User: The target is an HTH cro/C1-type domain-containing protein from Bacteria, a member of a family best known for binding DNA. The binder is a nanobody, with residues numbered sequentially along the chain.
Target sequence: MTKSADFLQQILLLGKEQELTQITLAQRAGITPEALSRAKKGGDMRLSTLNALAHVVGLKLSLVPDAPLREKIDSGRLFE
Starting nanobody: QVQLVESGGGLVQAGGSLRLSCAASGSISRLNTIGWYRQAPGKQRELVAVIIRDGAAMYADSVEGRSTISSDNAKNTVYLQLSSLKPEDTAVYYCNARRFDYADDDGVDDYWGQGTQVTVSS

Structure prediction before any mutation:
């Protein structure tokens, strides 16, 4: 799932900026360091776990933006 | 390369709103994230919000409930709507885009705009 991988990578970068070890990040999110390591290698991660990791670094996950849907269906290539 | 150009900053009274825009150009295919950081005088740059494909987003606790990030892919533009602005929101706001190389643990391409000033007066 590319959505969770991209958010996980952003969370890891913020953790590094906050001088958190990945062991500490995992522990505060309620998962083992081994589970975090597997997720980094492309494993799927439950949304609840991803949200817990986000909260450790001071972020809140939102799955639905307020922008109108038809703006996203135009032929732009920003995220492709 | 990727060029990011911010606009929409300015002076606003507390309680007001602004919409910041970030226009992306260049080799913009396969960017993983686009987001906004801000830096107040004498402080470290901090993430405000970030968006990925399908409009999923993460927001810093400091702006929760007072900001919305969105994209217009036809215009290659990302927006940050700020509302209920407070003097502590005063900062230079920077657009940031990232491309991740998942085959390389340290593979991140970072792109930054020049910033747009937001000043919130009391």
């Amino acid at each position: 799932m590319t959505k969770s991988a991209d958010f996980l990578q952003q969370i890891l970068l913020l953790g590094k900026e906050q001088e958190l070890t990945q062991i500490t990040l995992a522990q505060r999110a309620g998962i083992t360091p081994e589970a975090l390591s597997r997720a980094k290698k492309g494993g799927d991660m439950r949304l609840s776990t991803l949200n817990a990791l986000a909260h450790v670094v001071g972020l809140k996950l939102s799955l639905v933006p307020d922008a109108p849907l038809r703006e996203k269906i135009d032929s732009g290539r920003l995220f492709e | 390369q990727v060029q990011l150009v911010e606009s929409g900053g300015g002076l606003v009274q507390a309680g007001g709103s602004l919409r910041l825009s970030c226009a992306a150009s260049g080799s913009i295919s396969r960017l993983n994230t686009i987001g906004w950081y801000r830096q107040a005088p004498g402080k470290q740059r901090e993430l405000v919000a970030v968006i990925i494909r399908d409009g999923a987003a993460m927001y810093a606790d400091s702006v929760e409930g007072r900001s919305t990030i969105s994209s217009d892919n036809a215009k290659n533009t990302v927006y940050l709507q700020l509302s209920s602005l407070k003097p502590e929101d005063t900062a230079v706001y920077y657009c940031n885009a990232r491309r991740f190389d998942y085959a390389d643990d340290d593979g991140v391409d970072d792109y930054w705009g020049q910033g747009t000033q937001v000043t919130v007066s009391s």
Where does the nanobody sit?

Model: In the starting model it covers the target's first long helix, roughly Lys3 to Gln18, plus the loop from Gly58 to Ser62 and the tail from Arg77 to Glu80. CDR1 faces the tail and part of the helix, CDR2 lies between the helix and the loop, and CDR3 reaches along the helix. Every structure, contact and ranking here is computed, and none has been measured, so read each binding effect as a prediction.

User: Take three swaps together in CDR1: Ser29 to Tyr, Asn32 to Gln and Thr33 to His. What happens?

Model: At the start, Asn32 hydrogen-bonds to the target's Asp6 and packs against it, while Ser29 and Thr33 make only loose contacts. The trio ranks far lower, so the starting design stays. The model finds no dependable placement for this version, so there are no new contacts to read, and the loss can't be assigned to any one swap.

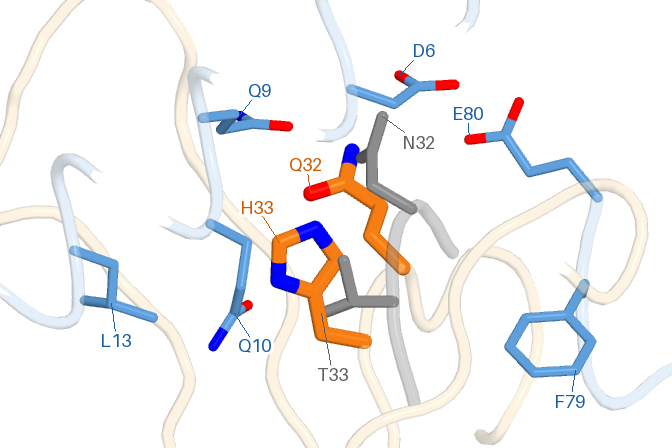
Close-up of Thr33 to His and Asn32 to Gln near target residues Asp6, Gln9, Gln10, Leu13, Phe79 and Glu80, with old side chains gray, new ones orange and the target blue. In every panel, a dashed line is a polar contact in that particular model; the text follows the consensus of the predictions, so the two can differ.

User: In CDR3, what about Arg98 to Gln?

Model: Arg98 hydrogen-bonds to the target's Gln10 and packs on its Leu13. With Gln the design ranks lower and isn't kept. Gln98 only grazes those two residues, and the binder's Tyr37 loses its own hydrogen bond to Gln10, although Asp106 gains a salt bridge with the target's Lys16. A likely reason is that Gln is shorter than Arg and carries no charge.

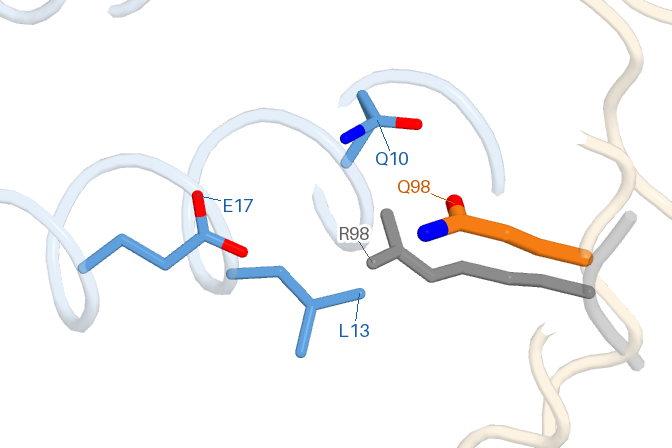
Close-up of Arg98 to Gln, with target residues Gln10, Leu13 and Glu17.

User: Now Ser29 to Tyr by itself, at the edge of CDR1?

Model: Ser29 sits loosely beside the target's Arg77 and Glu80. This trial comes out about level, and the starting design remains the reference. Tyr29 packs on Glu80, but that extra contact brings no predicted gain. It also suggests that Tyr29 alone doesn't account for the collapse of the CDR1 trio.

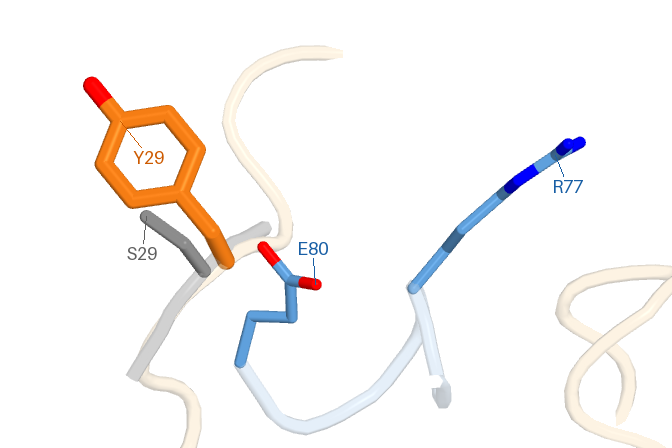
Close-up of Ser29 to Tyr, with target residues Arg77 and Glu80.

User: Ile52 to Gly, in CDR2, removes a whole side chain. How does that fare?

Model: Ile52 packs on the target's Lys3 and Phe7. The Gly version ranks higher and becomes the best design so far. Gly52 lies only loosely near Phe7 and Phe79, and the binder's Asn73 loses its packing on Leu78. The contact changes are nearly all losses, so they don't explain the gain; perhaps a bulky side chain is a tight fit here.

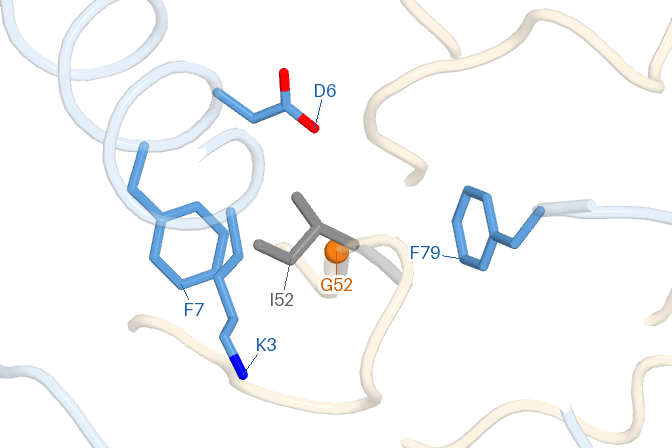
Close-up of Ile52 to Gly, with target residues Lys3, Asp6, Phe7 and Phe79.

User: With Gly52 in place, what does Ala103 to Ser do in CDR3?

Model: Ala103 has no steady contact with the target. The swap leaves the ranking about where it was, so it isn't carried forward. Ser103 has no steady contact either, which fits the flat result.

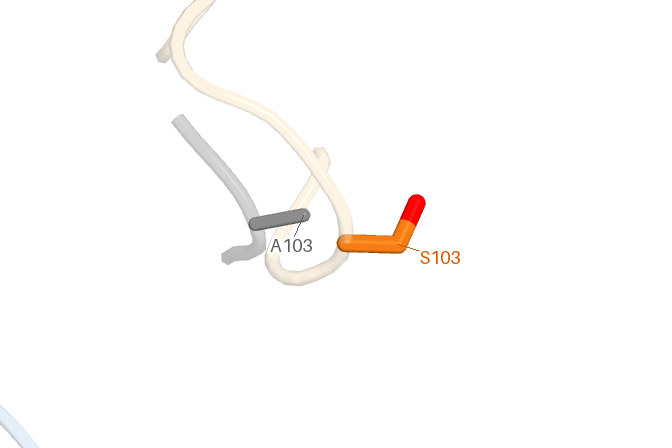
Close-up of Ala103 to Ser, with no target residue close enough to be drawn.

User: What if Ser103 returns alongside Asp54 to Thr in CDR2 and Arg98 to Lys in CDR3?

Model: Before the change, Asp54 packs on the target's Lys3 and forms a salt bridge with it, Arg98 holds Gln10 and Leu13, and Ala103 touches nothing steadily. Together the three swaps rank higher, and all are carried forward. Thr54 packs on Lys3 and Glu71, with a backbone hydrogen bond to Glu71, while Lys98 packs on Gln10 alone. Elsewhere, the binder's Thr33 gains packing on Phe7 and Leu47 loses Leu14. Ser103 was neutral alone, so the gain probably lies with Thr54, Lys98 or both, but this trial can't separate them.

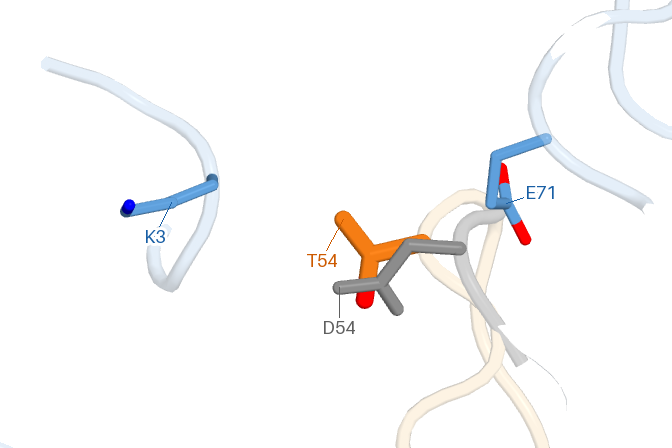
Close-up of Asp54 to Thr, with target residues Lys3 and Glu71.

User: Then Thr54 to Tyr, Lys98 back to Arg, and Asp109 to Lys, all at once?

Model: Thr54 and Lys98 have the contacts just described, and Asp109, in CDR3, has no steady one. The combination ranks lower and is dropped. Tyr54 keeps Lys3 but loses Glu71. Arg98 regains Gln10 and Leu13 and adds a salt bridge with the target's Glu17, and Lys109 still touches nothing steadily. The binder's Arg53 gives up a salt bridge with Asp6 for a hydrogen bond to the backbone of Phe79. Arg98's richer contacts don't rescue the design, and the cause stays unresolved.

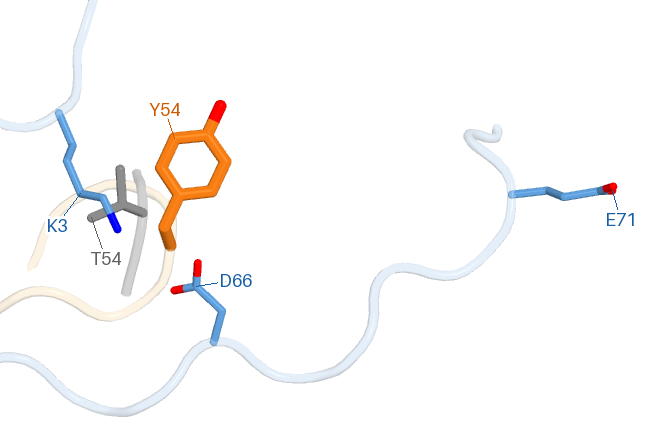
Close-up of Thr54 to Tyr, with target residues Lys3, Asp66 and Glu71.

User: Could a small polar side chain suit position 52, with Gly52 to Thr?

Model: Gly52 is only loosely near the target's Phe7 and Phe79. Thr sends the design far lower, so Gly52 stays. Thr52 does pack on Phe7, but the binder's Thr33 loses both its packing on Phe7 and its hydrogen bond to Gln10. The added bulk may be crowding its neighbors.

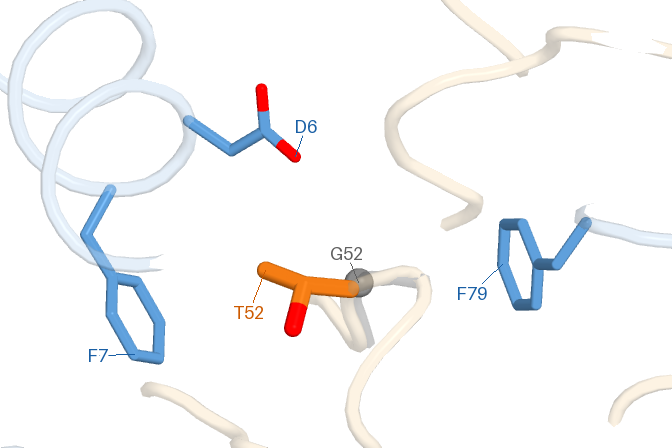
Close-up of Gly52 to Thr, with target residues Asp6, Phe7 and Phe79.

User: And a large aromatic in CDR1, Thr33 to Trp?

Model: Thr33 packs on the target's Phe7 and hydrogen-bonds to Gln10. The Trp version ranks far lower and is rejected. Trp33 spreads over Asp6, Phe7 and Gln10, yet the hydrogen bond to Gln10 goes, and the binder's Asn32 loses all its contact with Asp6. Trp is probably too large for this spot.

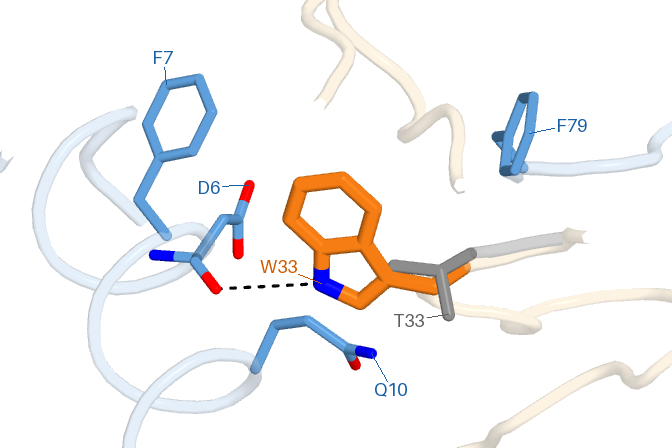
Close-up of Thr33 to Trp, with target residues Asp6, Phe7, Gln10 and Phe79.

User: CDR3 again: Lys98 to Phe?

Model: Lys98 packs on the target's Gln10. Replacing it with Phe drops the design far down the ranking, so Lys98 stays. Phe98 packs on Gln10 and also Leu13, but Arg53 loses its salt bridge with Asp6 and Tyr102 its packing on Gln9. Phe also lacks the positive charge that can suit a helix carrying Glu17, a plausible part of the loss.

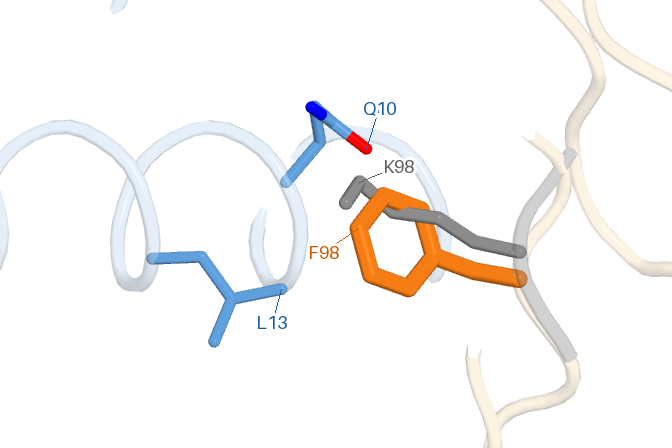
Close-up of Lys98 to Phe, with target residues Gln10 and Leu13.

User: What does Ala56 to Ile do in the middle of CDR2?

Model: Ala56 packs on the target's Phe7. With Ile the ranking is far lower, and the swap is discarded. Ile56 touches Lys3 as well as Phe7 and gains a backbone hydrogen bond to Gln10, while CDR1 loses contacts: Ile28 with Arg77, Ser29 with Gly76 and Thr33 with Phe7. The larger side chain may push the neighboring loop out of its best fit.

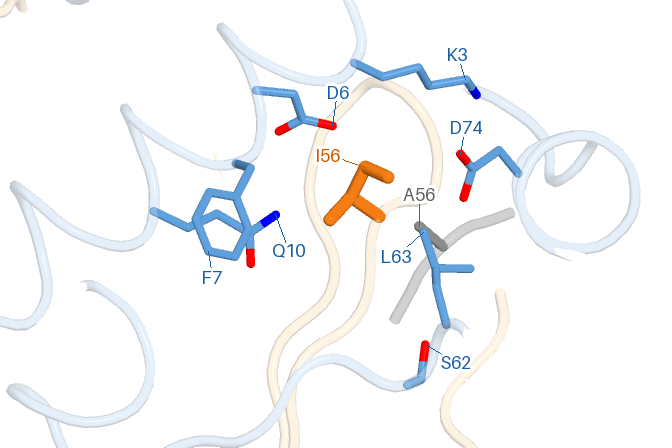
Close-up of Ala56 to Ile, with target residues Lys3, Asp6, Phe7, Gln10, Ser62, Leu63 and Asp74.

User: Ile28 to Met, at the start of CDR1?

Model: Ile28 packs on the target's Arg77 and Leu78. The design ranks about the same with Met, and Ile28 is retained. Met28 sits more loosely against both residues, and Ser29 loses its packing on Gly76. Both side chains are hydrophobic, which may be why little changes.

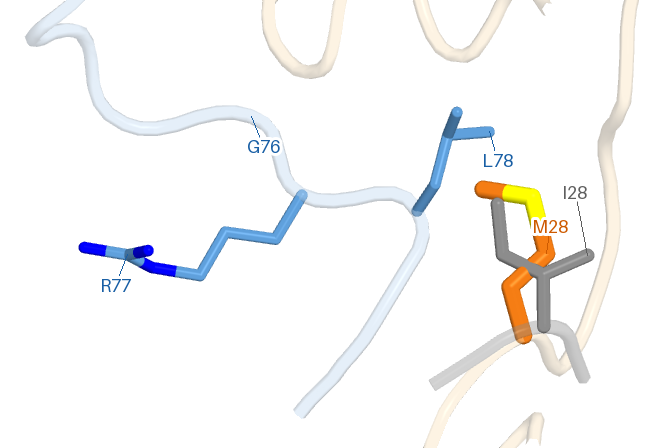
Close-up of Ile28 to Met, with target residues Gly76, Arg77 and Leu78.

User: Next door, how about Ser29 to Asn?

Model: Ser29 packs on the target's Gly76. There is no real shift in ranking, so Ser29 stays. Asn29 packs on Gly76 just as Ser did, and both are small and polar.

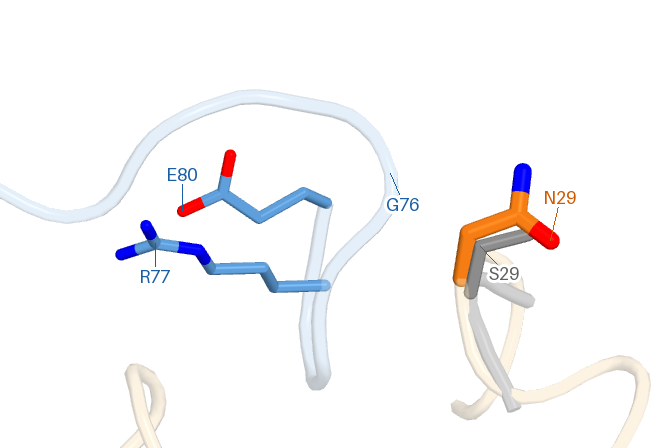
Close-up of Ser29 to Asn, with target residues Gly76, Arg77 and Glu80.

User: Does the original residue work at position 52 now, with Gly52 to Ile?

Model: Gly52 still makes only loose contact with the target's Phe7 and Phe79. Going back to Ile ranks far lower, and Gly52 is kept. Ile52 packs on Phe7, but Thr33 loses its packing there and Arg53 loses its salt bridge with Asp6. As with Thr, a side chain here seems to cost more than its own contact returns.

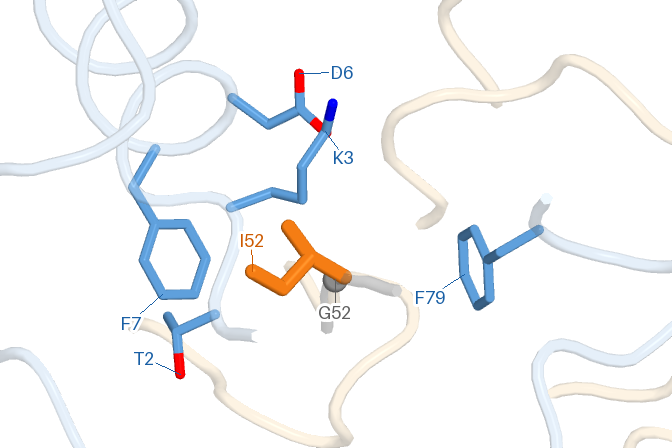
Close-up of Gly52 to Ile, with target residues Thr2, Lys3, Asp6, Phe7 and Phe79.

User: Thr33 to Asn is a gentler CDR1 change than Trp. What is its effect?

Model: Thr33 packs on the target's Phe7 and hydrogen-bonds to Gln10. The Asn version ranks far higher, and it becomes the best design so far. Asn33 keeps the hydrogen bond to Gln10 and packs on that residue instead of Phe7. The whole nanobody also shifts: Leu31 now packs on Phe79, and Asn32 trades Asp6 for a hydrogen bond to Gln9 and packing on Leu13. Asn's polar side chain plausibly suits Gln10, though the shift means no single contact can claim the gain.

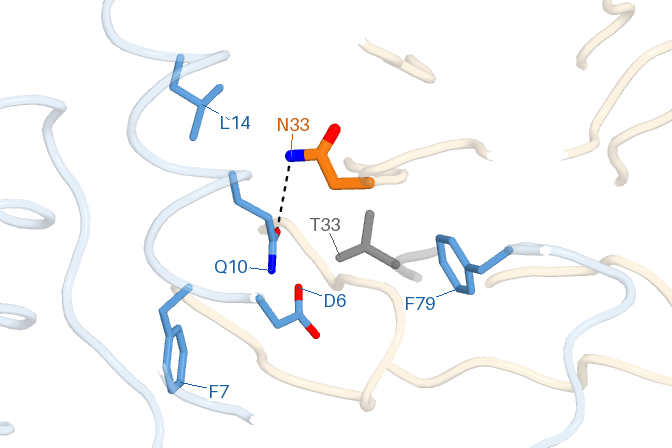
Close-up of Thr33 to Asn, with target residues Asp6, Phe7, Gln10, Leu14 and Phe79.

User: In this shifted position, what about Met58 to Leu in CDR2?

Model: Met58 packs on the target's Phe7, Gln10, Ile11, Leu59, Lys60 and Leu61. Leu ranks lower, and Met58 stays. Leu58 no longer packs on Ile11 or Lys60, and Asn33 loses its hydrogen bond to Gln10. Leu is also hydrophobic but shorter, so it may not span the same surface.

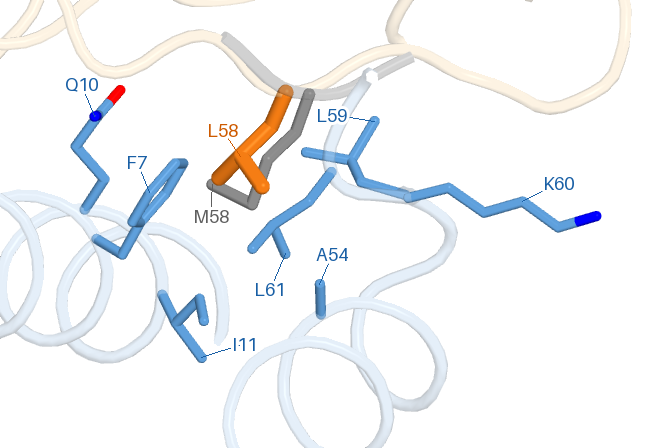
Close-up of Met58 to Leu, with target residues Phe7, Gln10, Ile11, Ala54, Leu59, Lys60 and Leu61.

User: Val50 to Leu adds a little grease at the start of CDR2. Does it help?

Model: Val50 packs on the target's Leu14. The swap ranks far lower and goes no further. Leu50 reaches both Leu14 and Leu59, but Asn33 loses its hydrogen bond to Gln10, Arg53 its bond to the backbone of Phe79, and Asn73 its packing on Leu78. The extra size probably disturbs a close fit.

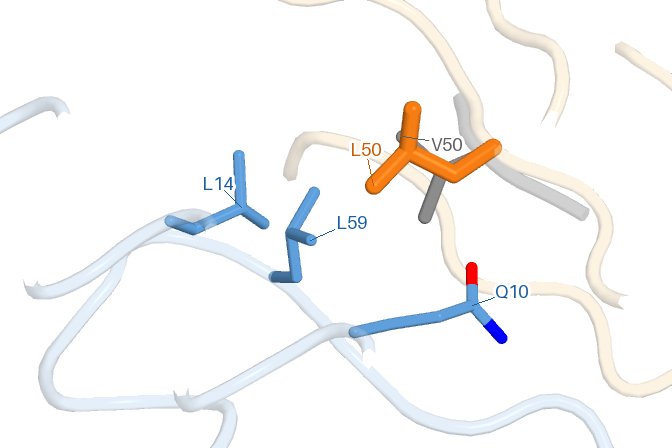
Close-up of Val50 to Leu, with target residues Gln10, Leu14 and Leu59.

User: Three CDR2 swaps together: Thr54 to Ser, Ala56 to Ile and Ala57 to Glu?

Model: Thr54 now packs on the target's Met1, Lys3 and Asp6 and hydrogen-bonds to Lys3 and Asp6. Ala56 packs on Lys3, Asp6 and Phe7, with a backbone hydrogen bond to Gln10, and Ala57 pairs backbone to backbone with Ser62. The trio ranks far lower, so none is adopted. Ser54 loses only Met1, Ile56 loses the bond to Gln10, and Glu57 exchanges its backbone pairing for a salt bridge with Arg70. Ile56 ranked far lower alone in an earlier background, so it may contribute, but the shares remain unknown.

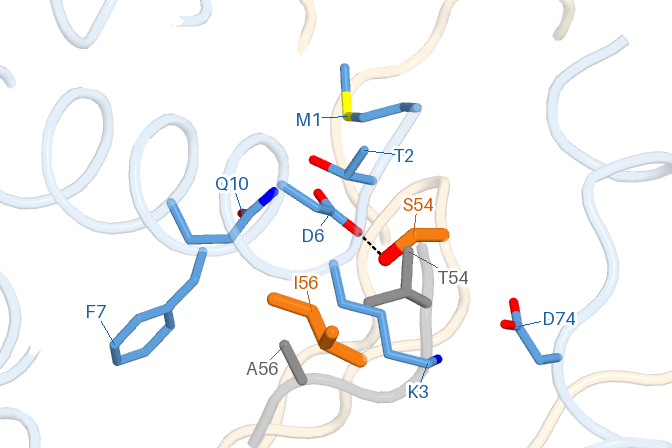
Close-up of Thr54 to Ser and Ala56 to Ile, with target residues Met1, Thr2, Lys3, Asp6, Phe7, Gln10 and Asp74.

User: And Lys98 to Arg alone, keeping the positive charge?

Model: Lys98 packs on the target's Leu13 and forms a salt bridge with Glu17. Arg ranks lower, and Lys98 remains. Arg98 makes the same two contacts, and the only listed loss is the binder's Asp61 packing on Lys60. The contacts give no clear reason for the preference.

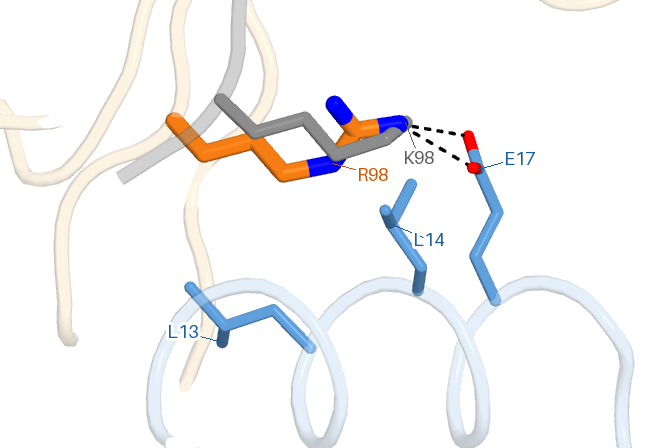
Close-up of Lys98 to Arg, with target residues Leu13, Leu14 and Glu17.

User: Which design is best overall, and what does it carry?

Model: The best is the version that gained Asn33, which also carries Gly52, Thr54, Lys98 and Ser103. It ranks far higher than the starting nanobody, and its modelled interface is confident. Whether it truly binds is unknown.
Final nanobody: QVQLVESGGGLVQAGGSLRLSCAASGSISRLNNIGWYRQAPGKQRELVAVIGRTGAAMYADSVEGRSTISSDNAKNTVYLQLSSLKPEDTAVYYCNAKRFDYSDDDGVDDYWGQGTQVTVSS

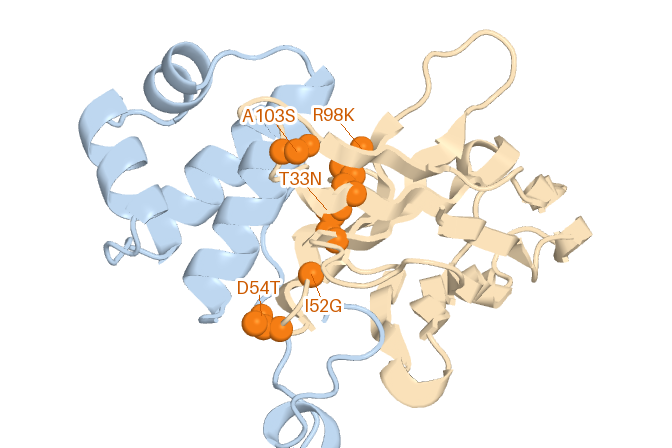
The whole final complex, with the target pale blue, the binder pale orange and the side chains that differ from the start shown as orange spheres.

User: So what does this target want from a binder?

Model: The predictions favor a close-fitting CDR2 against the helix and the Gly58 to Ser62 loop. Position 52 wants Gly, since both Ile and Thr rank far lower there. Position 50 favors Val over the larger Leu, and position 56 favors Ala over Ile. Position 58 wants the long, hydrophobic Met, which lies across Phe7, Ile11 and Leu61. Thr54 works well beside Lys3 and Asp6, but it was only ever tested with other swaps, so its own value is uncertain.

In CDR1, position 33 favors a modest polar side chain facing Gln10: Asn ranks above Thr, and Trp far below it. Positions 28 and 29, near the tail, tolerate the single swaps tried. In CDR3, position 98 favors a positive charge near Glu17, with Lys ahead of Arg in the final background, while uncharged Gln and Phe each rank below the residue they replace. Position 103 touches nothing and hardly matters.

Above all, avoid adding bulk just to gain a contact. Several swaps here touch more of the target at their own position, yet rank far lower as neighboring contacts disappear.